# Mutational analysis of a nanobody against a TPR repeat-containing protein

The target was a TPR repeat-containing protein from Chloroflexota.

Target sequence: MSERAAAHIDRGWELHAQRQYEQAIEEFRKAIEVDGNAIDAYYGLGLAAKAAGRKETAIAAFEKVLTLLPTVEDRGKAQILSRLTQAHLQWLRGSNGEA

Starting nanobody, numbered sequentially along the chain: DVQLVESGGGLVQPGGSLRLSCVASGFTIGDEHMGWVRQAPGKGLEWVSYILISGKTYYADSVEGRFAISRDNAKNTLYLQMNRLKPEDTAVYYCAKEYLLIYGSFRLLKLIAGQGTQVTVSS

In silico complex, binder last:
């Protein structure tokens, strides 16, 4: 992953931690513009979008994470990403009537 | 503001038990995947356990069968029951939102706002 993409991902997580979800979305999208296969950026986008109430954006981002899982060399990280992502998707697809 | 405050660490002999607590404020722990990570002396961050929003739990191979993660959503508190402790479990333990589980040492700076809780297993 390029240094420029990593910098955007870092800023995205910082913004997410501060609950500045719309700004976090912007940074994760910038990371994806630099590296279209940056799985960490898609995961971050999914989380920020979910927190911002952007359901369709969140689902699309998490689905992309699942598509990219085979590219993750660290099997432990890949397993965690898979479990976390599928749980988020289940919540997003199953929670349509909760709000 | 988001805060995670860990407690329950201490000095214990091999084979002993400890129960770690993490009180969250500024968000609801039941709405997020949560976990525990640790940093042993001279090592990077190692994930220990996590609990999904659904309540499903997962453990690192090194602690499975000995540690149990749980939560009490009414108290906004995450727990880690640690049994049959070994010297290798000596570390600072941090309560973590899901992103620390993915971004170990690189993301530590943003999470050091919480102090962690020291667990020392020594005879």
């Amino acid at each position: 992953m390029s240094e420029r993409a990593a910098a955007h991902i870092d800023r995205g997580w910082e913004l997410h931690a501060q609950r500045q979800y719309e700004q976090a979305i912007e940074e994760f999208r910038k990371a994806i513009e630099v590296d279209g296969n940056a799985i960490d950026a898609y995961y971050g986008l999914g989380l920020a979008a979910k927190a911002a109430g952007r359901k369709e954006t969140a689902i699309a981002a998490f689905e992309k994470v699942l598509t990219l899982l085979p590219t993750v060399e660290d099997r432990g990280k890949a397993q965690i990403l898979s479990r976390l992502t599928q749980a988020h998707l289940q919540w997003l697809r199953g929670s349509n009537g909760e709000a | 503001d988001v805060q995670l405050v860990e407690s329950g660490g201490g000095l214990v002999q091999p084979g002993g038990s400890l129960r770690l607590s993490c009180v969250a404020s500024g968000f609801t722990i039941g709405d997020e995947h949560m976990g525990w990570v640790r940093q042993a002396p001279g090592k990077g961050l190692e994930w220990v356990s996590y609990i999904l929003i659904s309540g499903k739990t997962y453990y690192a191979d090194s602690v499975e069968g000995r540690f149990a993660i749980s939560r009490d959503n009414a108290k906004n508190t995450l727990y880690l029951q640690m049994n049959r402790l070994k010297p290798e479990d000596t570390a600072v333990y941090y309560c973590a939102k899901e992103y620390l589980l993915i971004y170990g040492s690189f993301r530590l700076l943003k999470l050091i706002a919480g102090q962690g809780t020291q667990v020392t297993v020594s005879s």

All structures and outcomes were computed rather than measured, with each effect judged by comparing predicted interfaces.

## 1. p.His33Trp

Binder His33, in the first complementarity-determining region (CDR1), lay against target Leu84 and His88. When it became tryptophan, the modelled interface deteriorated sharply. The variant could not be placed reliably on the target, perhaps because the indole was too bulky for this helical surface. The starting design remained the running best.

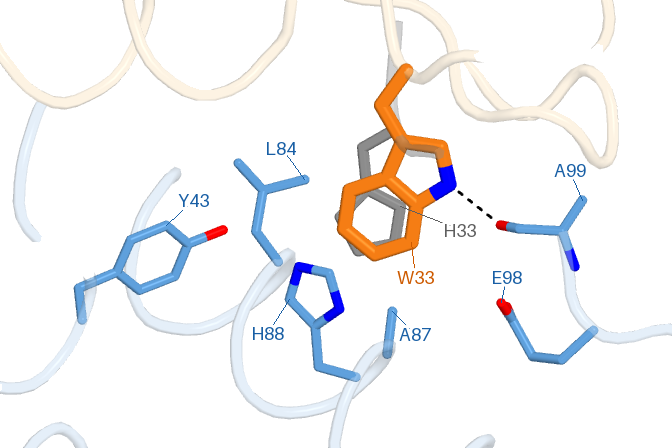
The p.His33Trp site near target Tyr43, Leu84, Ala87 and His88, with the old side chain gray, the new one orange and target residues blue. Dashes in these pictures mark polar contacts in a single prediction; the text goes by what most predictions agree on, which may be fewer bonds.

## 2. p.Glu98Lys and p.Arg107Ile

In the binder's CDR3, Glu98 touched target Leu47 and hydrogen-bonded to target His88, while Arg107 formed a salt bridge with target Asp10. Replacing both caused a large deterioration and left no dependable binding mode. Either the charge reversal or the removal of the salt bridge could have been responsible.

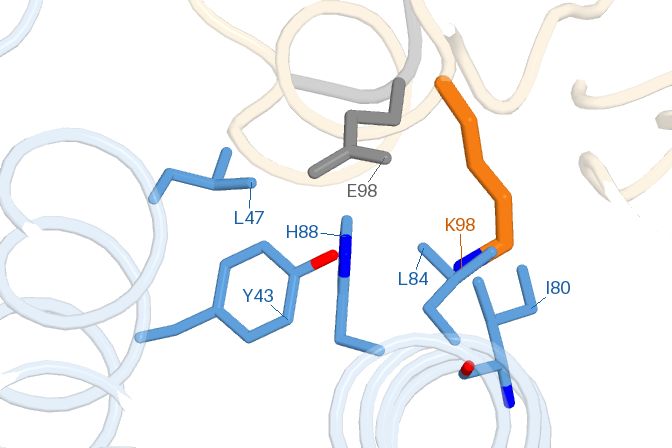
The p.Glu98Lys mutation, laid onto the earlier pose, near target Tyr43, Leu47 and His88.

## 3. p.Tyr99Phe and p.Arg107Tyr

Binder Tyr99, also in CDR3, rested on target Trp13, and binder Arg107 paired with target Asp10. With phenylalanine and tyrosine in their places, the modelled interface deteriorated severely. No trustworthy complex emerged, and the cost of losing the Tyr99 hydroxyl could not be separated from that of replacing the arginine.

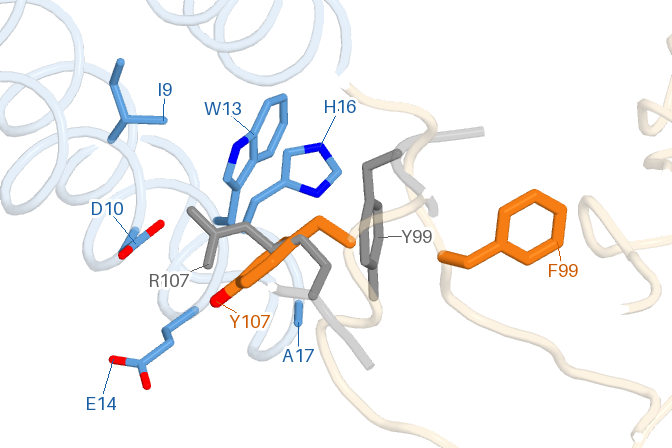
The p.Tyr99Phe and p.Arg107Tyr sites with target Asp10, Trp13 and Glu14.

## 4. p.Ser54Asp

Ser54, in the binder's CDR2, had no persistent contact with the target. Aspartate improved the modelled interface, and this variant became the running best. Asp54 only grazed target Gln90, while binder Ile102 and Tyr103 lost contact with target Tyr43 and Ile9, respectively. These changes did not explain the gain.

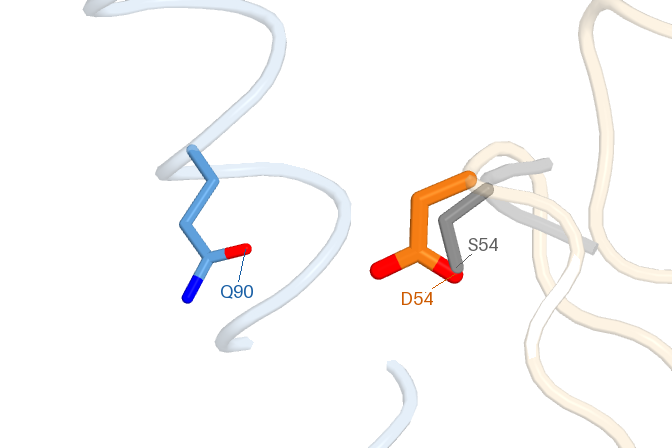
The p.Ser54Asp site beside target Gln90.

## 5. p.Lys56Arg and p.Leu111Arg

Arginine replaced both binder Lys56, a CDR2 residue without a regular target partner, and binder Leu111, which met target Glu14 from CDR3. The modelled interface deteriorated. Arg111 nevertheless formed a salt bridge with Glu14, Arg56 brushed target Ala87 and Gln90, and binder Ile102 regained target Tyr43, so the contacts offered no clear cause.

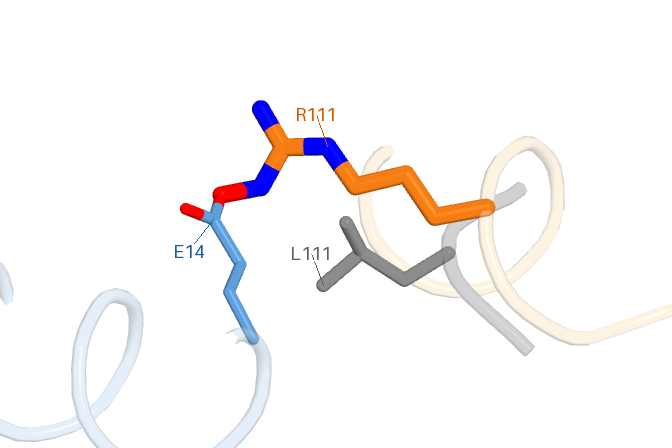
The p.Leu111Arg site facing target Glu14.

## 6. p.His33Asn

In the running best, binder His33 lay against target Leu84 and His88, hydrogen-bonding to the Leu84 backbone and to His88. Substituting asparagine led to a deterioration. The hydrogen bonds survived and binder Ile102 picked up target Tyr43, but packing against His88 disappeared. Together with the tryptophan result, this suggested that histidine offered a suitable combination of ring size and polarity.

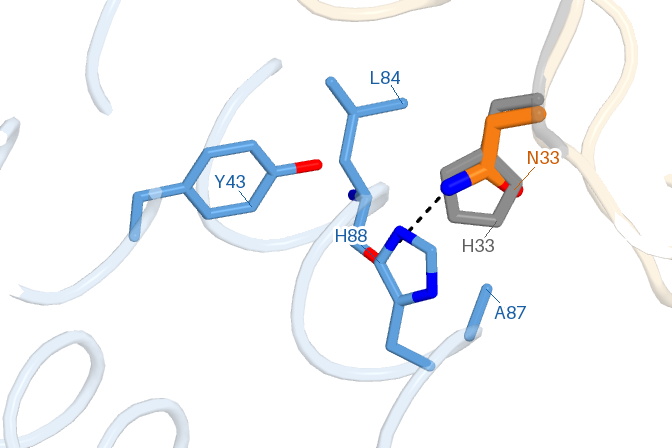
The p.His33Asn site among target Tyr43, Leu84, Ala87 and His88.

## 7. p.Ile29Phe and p.Leu111Arg

Binder Ile29, in CDR1, made no lasting target contact, whereas binder Leu111 touched target Glu14. The modelled interface deteriorated in the double variant.

Phe29 found no partner, Arg111 again paired with Glu14, and the nanobody shifted. Binder Asp54 gained a salt bridge to target Arg83, and binder Tyr58 and Ile102 reached target Ile80 and Tyr43, respectively. However, binder His33 lost its hydrogen bonds and its packing against target His88, which may have outweighed those additions.

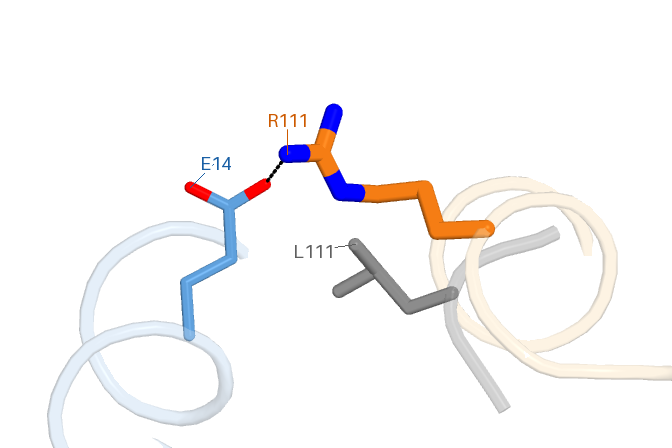
The p.Leu111Arg site near target Glu14, with the old binder laid onto the new pose.

## 8. p.Ile29Phe and p.Glu32Leu

Neither Ile29 nor Glu32 of the binder's CDR1 consistently engaged the target. Changing them together improved the modelled interface, and both mutations joined Asp54 in the running best. Leu32 settled against target Leu47 and binder Ile53 gained contact with target His88, while Phe29 remained unengaged. The hydrophobic pairing of leucines was a plausible contributor, although neither mutation was tested alone.

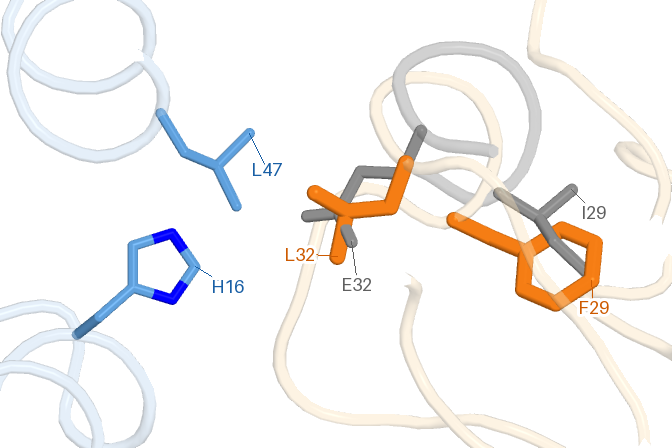
The p.Ile29Phe and p.Glu32Leu sites with target His16 and Leu47.

## 9. p.Leu111Arg

Binder Leu111, now touching target Glu14 and Ala17, was mutated on its own. The modelled interface was essentially unchanged, and leucine was retained. Arg111 formed a salt bridge with Glu14 but gave up Ala17, and the backbone of binder Gly26 gained a hydrogen bond to target Arg19. The polar gains may simply have balanced the lost packing.

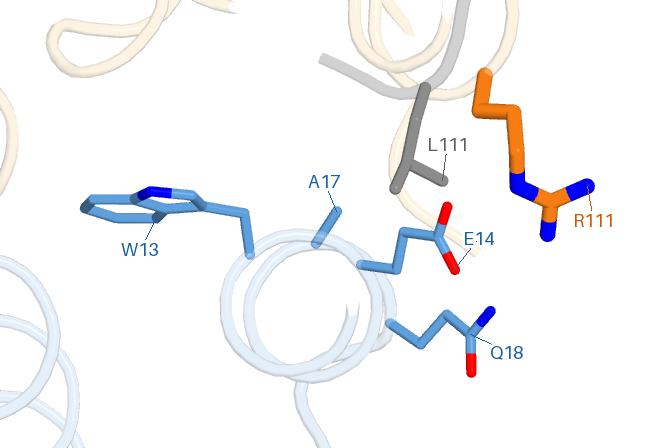
The p.Leu111Arg site alongside target Trp13, Glu14, Ala17 and Gln18.

## 10. p.Leu52Ile

Leu52, in the binder's CDR2, sat against target Ala87. Exchanging it for its isomer made the modelled interface deteriorate. Ile52 only skimmed target Leu84 and Ala87, and binder Tyr50 lost its packing against target Arg83. Branching closer to the backbone probably fitted this helix face less well.

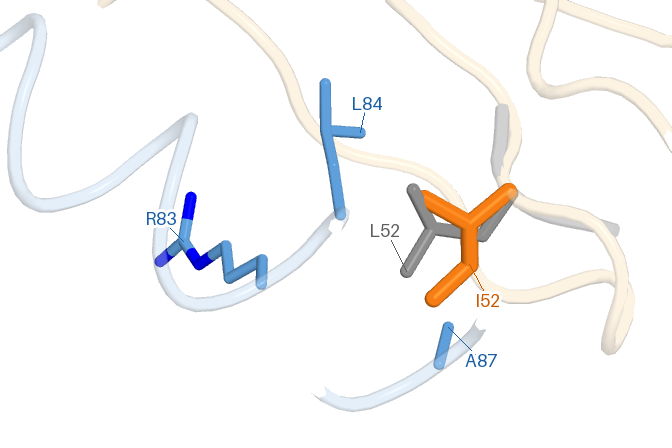
The p.Leu52Ile site opposite target Arg83, Leu84 and Ala87.

## 11. p.Ile53Leu

The reverse exchange was made at neighbouring binder Ile53, which contacted target Ala87, His88 and Trp91. A deterioration followed. Leu53 kept His88 and Trp91 but lost Ala87, and a new contact between binder Val2 and target Arg19 did not compensate. Side-chain shape appeared to matter here as well as hydrophobicity.

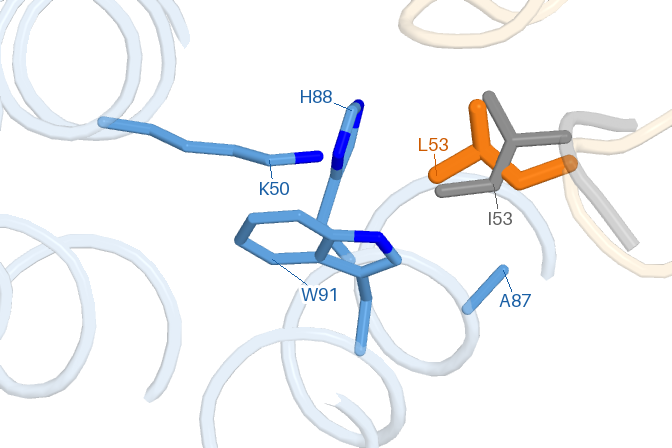
The p.Ile53Leu site with target Lys50, Ala87, His88 and Trp91.

## 12. p.Lys56Arg

Binder Lys56, still without a stable target contact, was this time replaced alone. The modelled interface improved, and Arg56 was carried forward in the running best. Its longer side chain made only glancing contact with target Ala87 and Gln90, too little to explain the gain. The same contacts had appeared in variant 5, so the opposite outcome there may have reflected the accompanying p.Leu111Arg or the earlier CDR1 sequence.

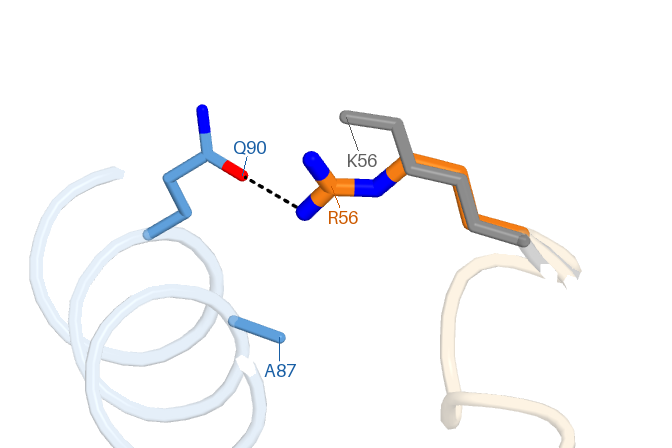
The p.Lys56Arg site near target Ala87 and Gln90.

## 13. p.Tyr103Phe

Tyr103, in the binder's CDR3, lay against target Trp13 and Asp40. Removing its hydroxyl left the modelled interface about level with the running best, which kept tyrosine. Phe103 preserved those contacts and added target Tyr43 and Lys77. The hydroxyl therefore seemed dispensable, although the wider contact brought no evident benefit.

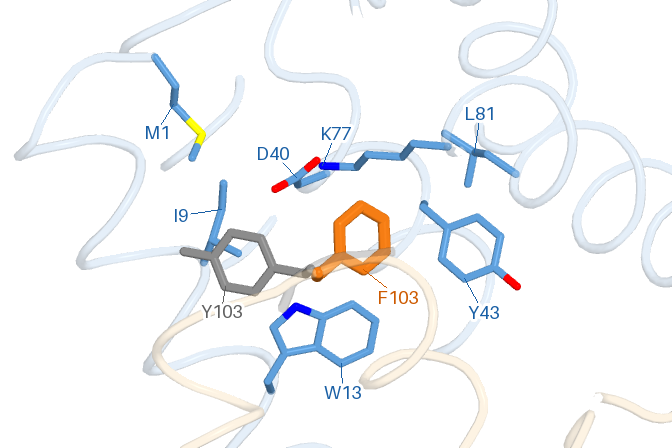
The p.Tyr103Phe site among target Trp13, Asp40, Tyr43 and Lys77.

## 14. p.Arg107Leu

Leucine replaced binder Arg107, the salt-bridge partner of target Asp10. The modelled interface deteriorated. Leu107 scarcely reached Asp10, although binder Ile102 gained contact with target Ile80. Loss of the charge pair was the likely cause, consistent with variants 2 and 3, which had also removed this arginine.

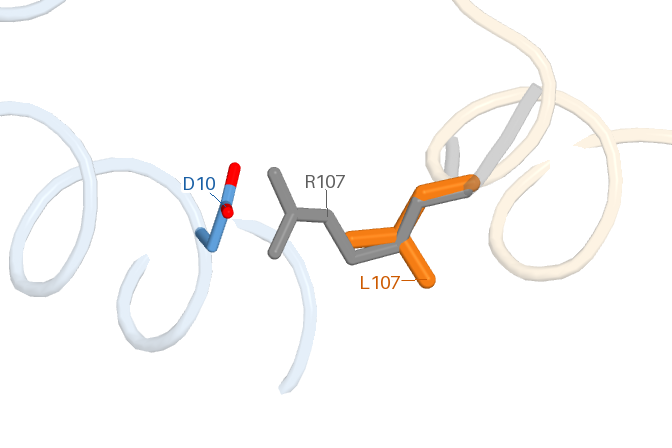
The p.Arg107Leu site beside target Asp10.

## 15. p.Ile53Pro

Binder Ile53 rested on target His88 and Trp91 in the running best. With proline there, the modelled interface deteriorated drastically, and no reliable arrangement of the partners was predicted. Proline restricts the backbone and lacks an amide hydrogen, so it may have distorted CDR2 as well as removing the isoleucine packing.

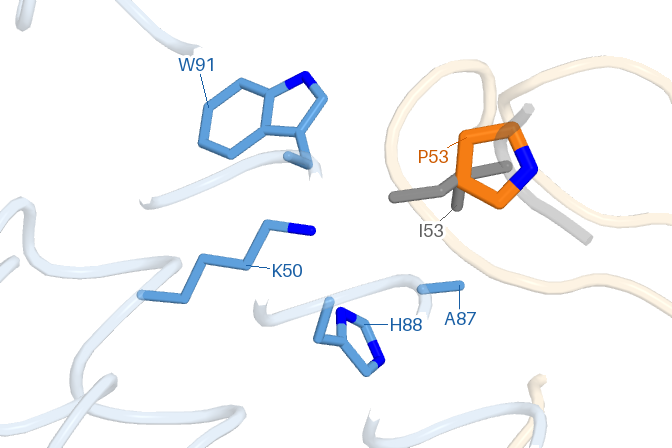
The p.Ile53Pro site with target Lys50, Ala87, His88 and Trp91.

## 16. p.Asp54Asn

Binder Asp54 lay at the margin of the interface, just reaching target Ala87 and Gln90. Conversion to the neutral amide produced a deterioration. Asn54 made the same faint contacts, which left the result unexplained. Because aspartate outperformed both serine and asparagine, its negative charge may have mattered, perhaps through attraction to target Arg83.

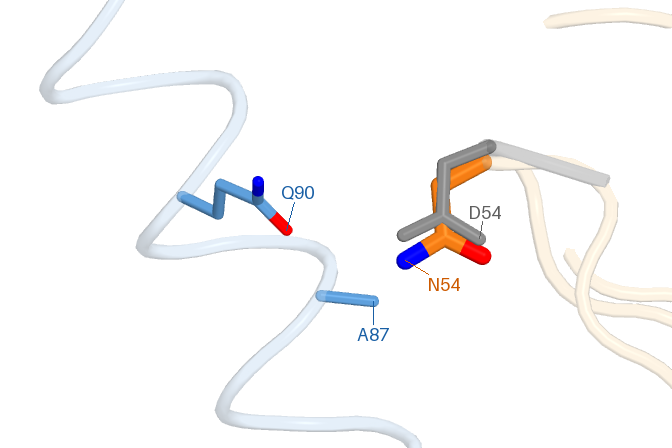
The p.Asp54Asn site near target Ala87 and Gln90.

## 17. p.Phe27Ala

Phe27, in the binder's CDR1, lightly touched Arg19 in a target loop. The modelled interface deteriorated when it was shortened to alanine, which had no sustained target contact. So marginal a loss seemed an insufficient explanation, and the aromatic ring may instead have supported the conformation of CDR1.

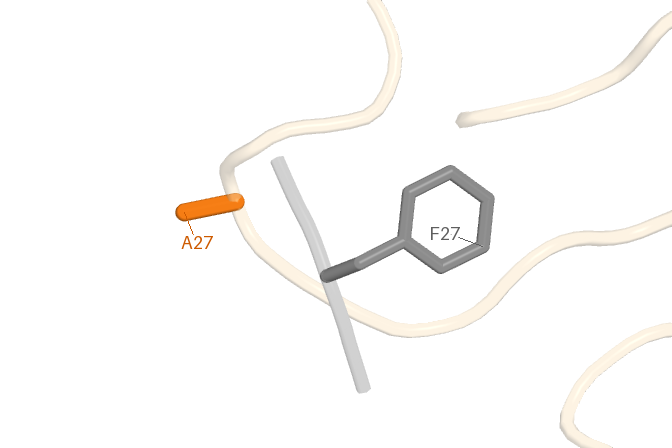
The p.Phe27Ala site, with the old binder laid onto the new pose and no target residue close enough to draw.

## 18. p.Glu98Ile

Binder Glu98 now hydrogen-bonded to target Tyr43 and His88 and lay against target Tyr43 and Leu47. Isoleucine brought a severe deterioration, leaving the position of the nanobody uncertain. Neither this side chain nor the lysine of variant 2 could accept hydrogen bonds as a carboxylate does, which suggested that the site depended on that ability.

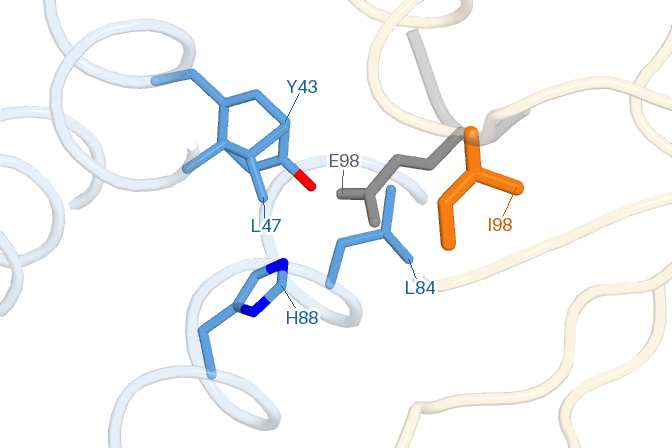
The p.Glu98Ile site among target Tyr43, Leu47, Leu84 and His88.

## 19. p.Tyr58Asp and p.Leu108Ile

Binder Tyr58, at the end of CDR2, leaned on target Arg83, and binder Leu108, in CDR3, touched target Trp13. Mutating both made the modelled interface deteriorate, so neither change was kept. Asp58 formed a salt bridge with Arg83, but binder Arg56 now lay close to that same positive charge, and Ile108 contacted target Asp10 instead of Trp13. Repulsion or lost packing at either site could have contributed.

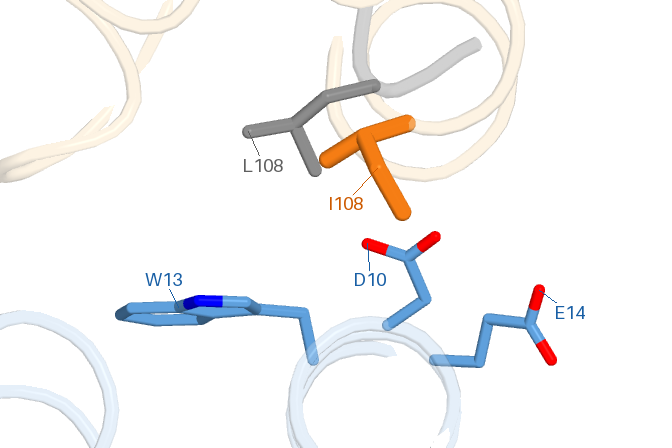
The p.Leu108Ile site with target Asp10, Trp13 and Glu14.

## The final design and the preferences of the target

Variant 12 was the overall best, carrying p.Ile29Phe, p.Glu32Leu, p.Ser54Asp and p.Lys56Arg. Its modelled interface was greatly improved over that of the starting design and was predicted with confidence.

Final sequence: DVQLVESGGGLVQPGGSLRLSCVASGFTFGDLHMGWVRQAPGKGLEWVSYILIDGRTYYADSVEGRFAISRDNAKNTLYLQMNRLKPEDTAVYYCAKEYLLIYGSFRLLKLIAGQGTQVTVSS

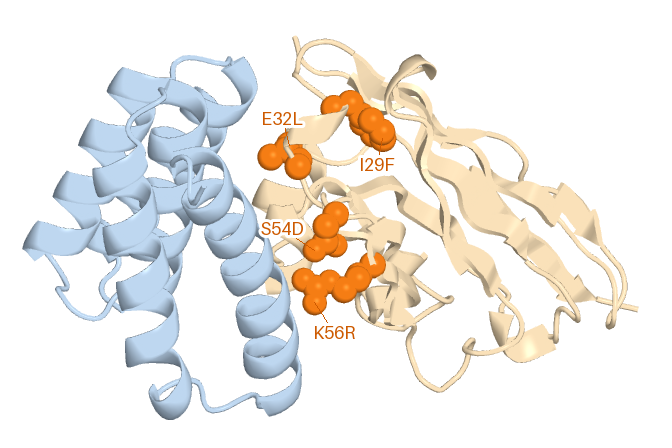
The whole final complex, with the target pale blue, the binder pale orange and side chains that differ from the start as orange spheres.

The predictions favored preserving specific polar side chains on the binder: a carboxylate at position 98 for target Tyr43 and His88, histidine at 33 for target Leu84 and His88, and arginine at 107 for target Asp10.

Around these, they favored hydrophobic and aromatic cover of the target helices. Binder Leu52 and Ile53 suited the stretch from target Ala87 to Trp91 better than their isomers did. Binder Trp47, Tyr50 and Tyr58 covered the patch around target Ile80 and Arg83, and binder Ile102 met target Tyr43, Lys77, Leu81 and Leu84. Binder Tyr99, Tyr103 and Leu108 surrounded target Trp13, with phenylalanine tolerated at 103.

The predicted gains came from binder positions that had lacked stable target contact, favoring aspartate at 54, arginine at 56, and leucine at 32 together with phenylalanine at 29. The models disfavored tryptophan or asparagine at 33, proline at 53, alanine at 27, and aliphatic replacements at 98 or 107. They also gave no support to trading existing packing for a new salt bridge, since no variant that added one to target Glu14 or Arg83 improved the modelled interface.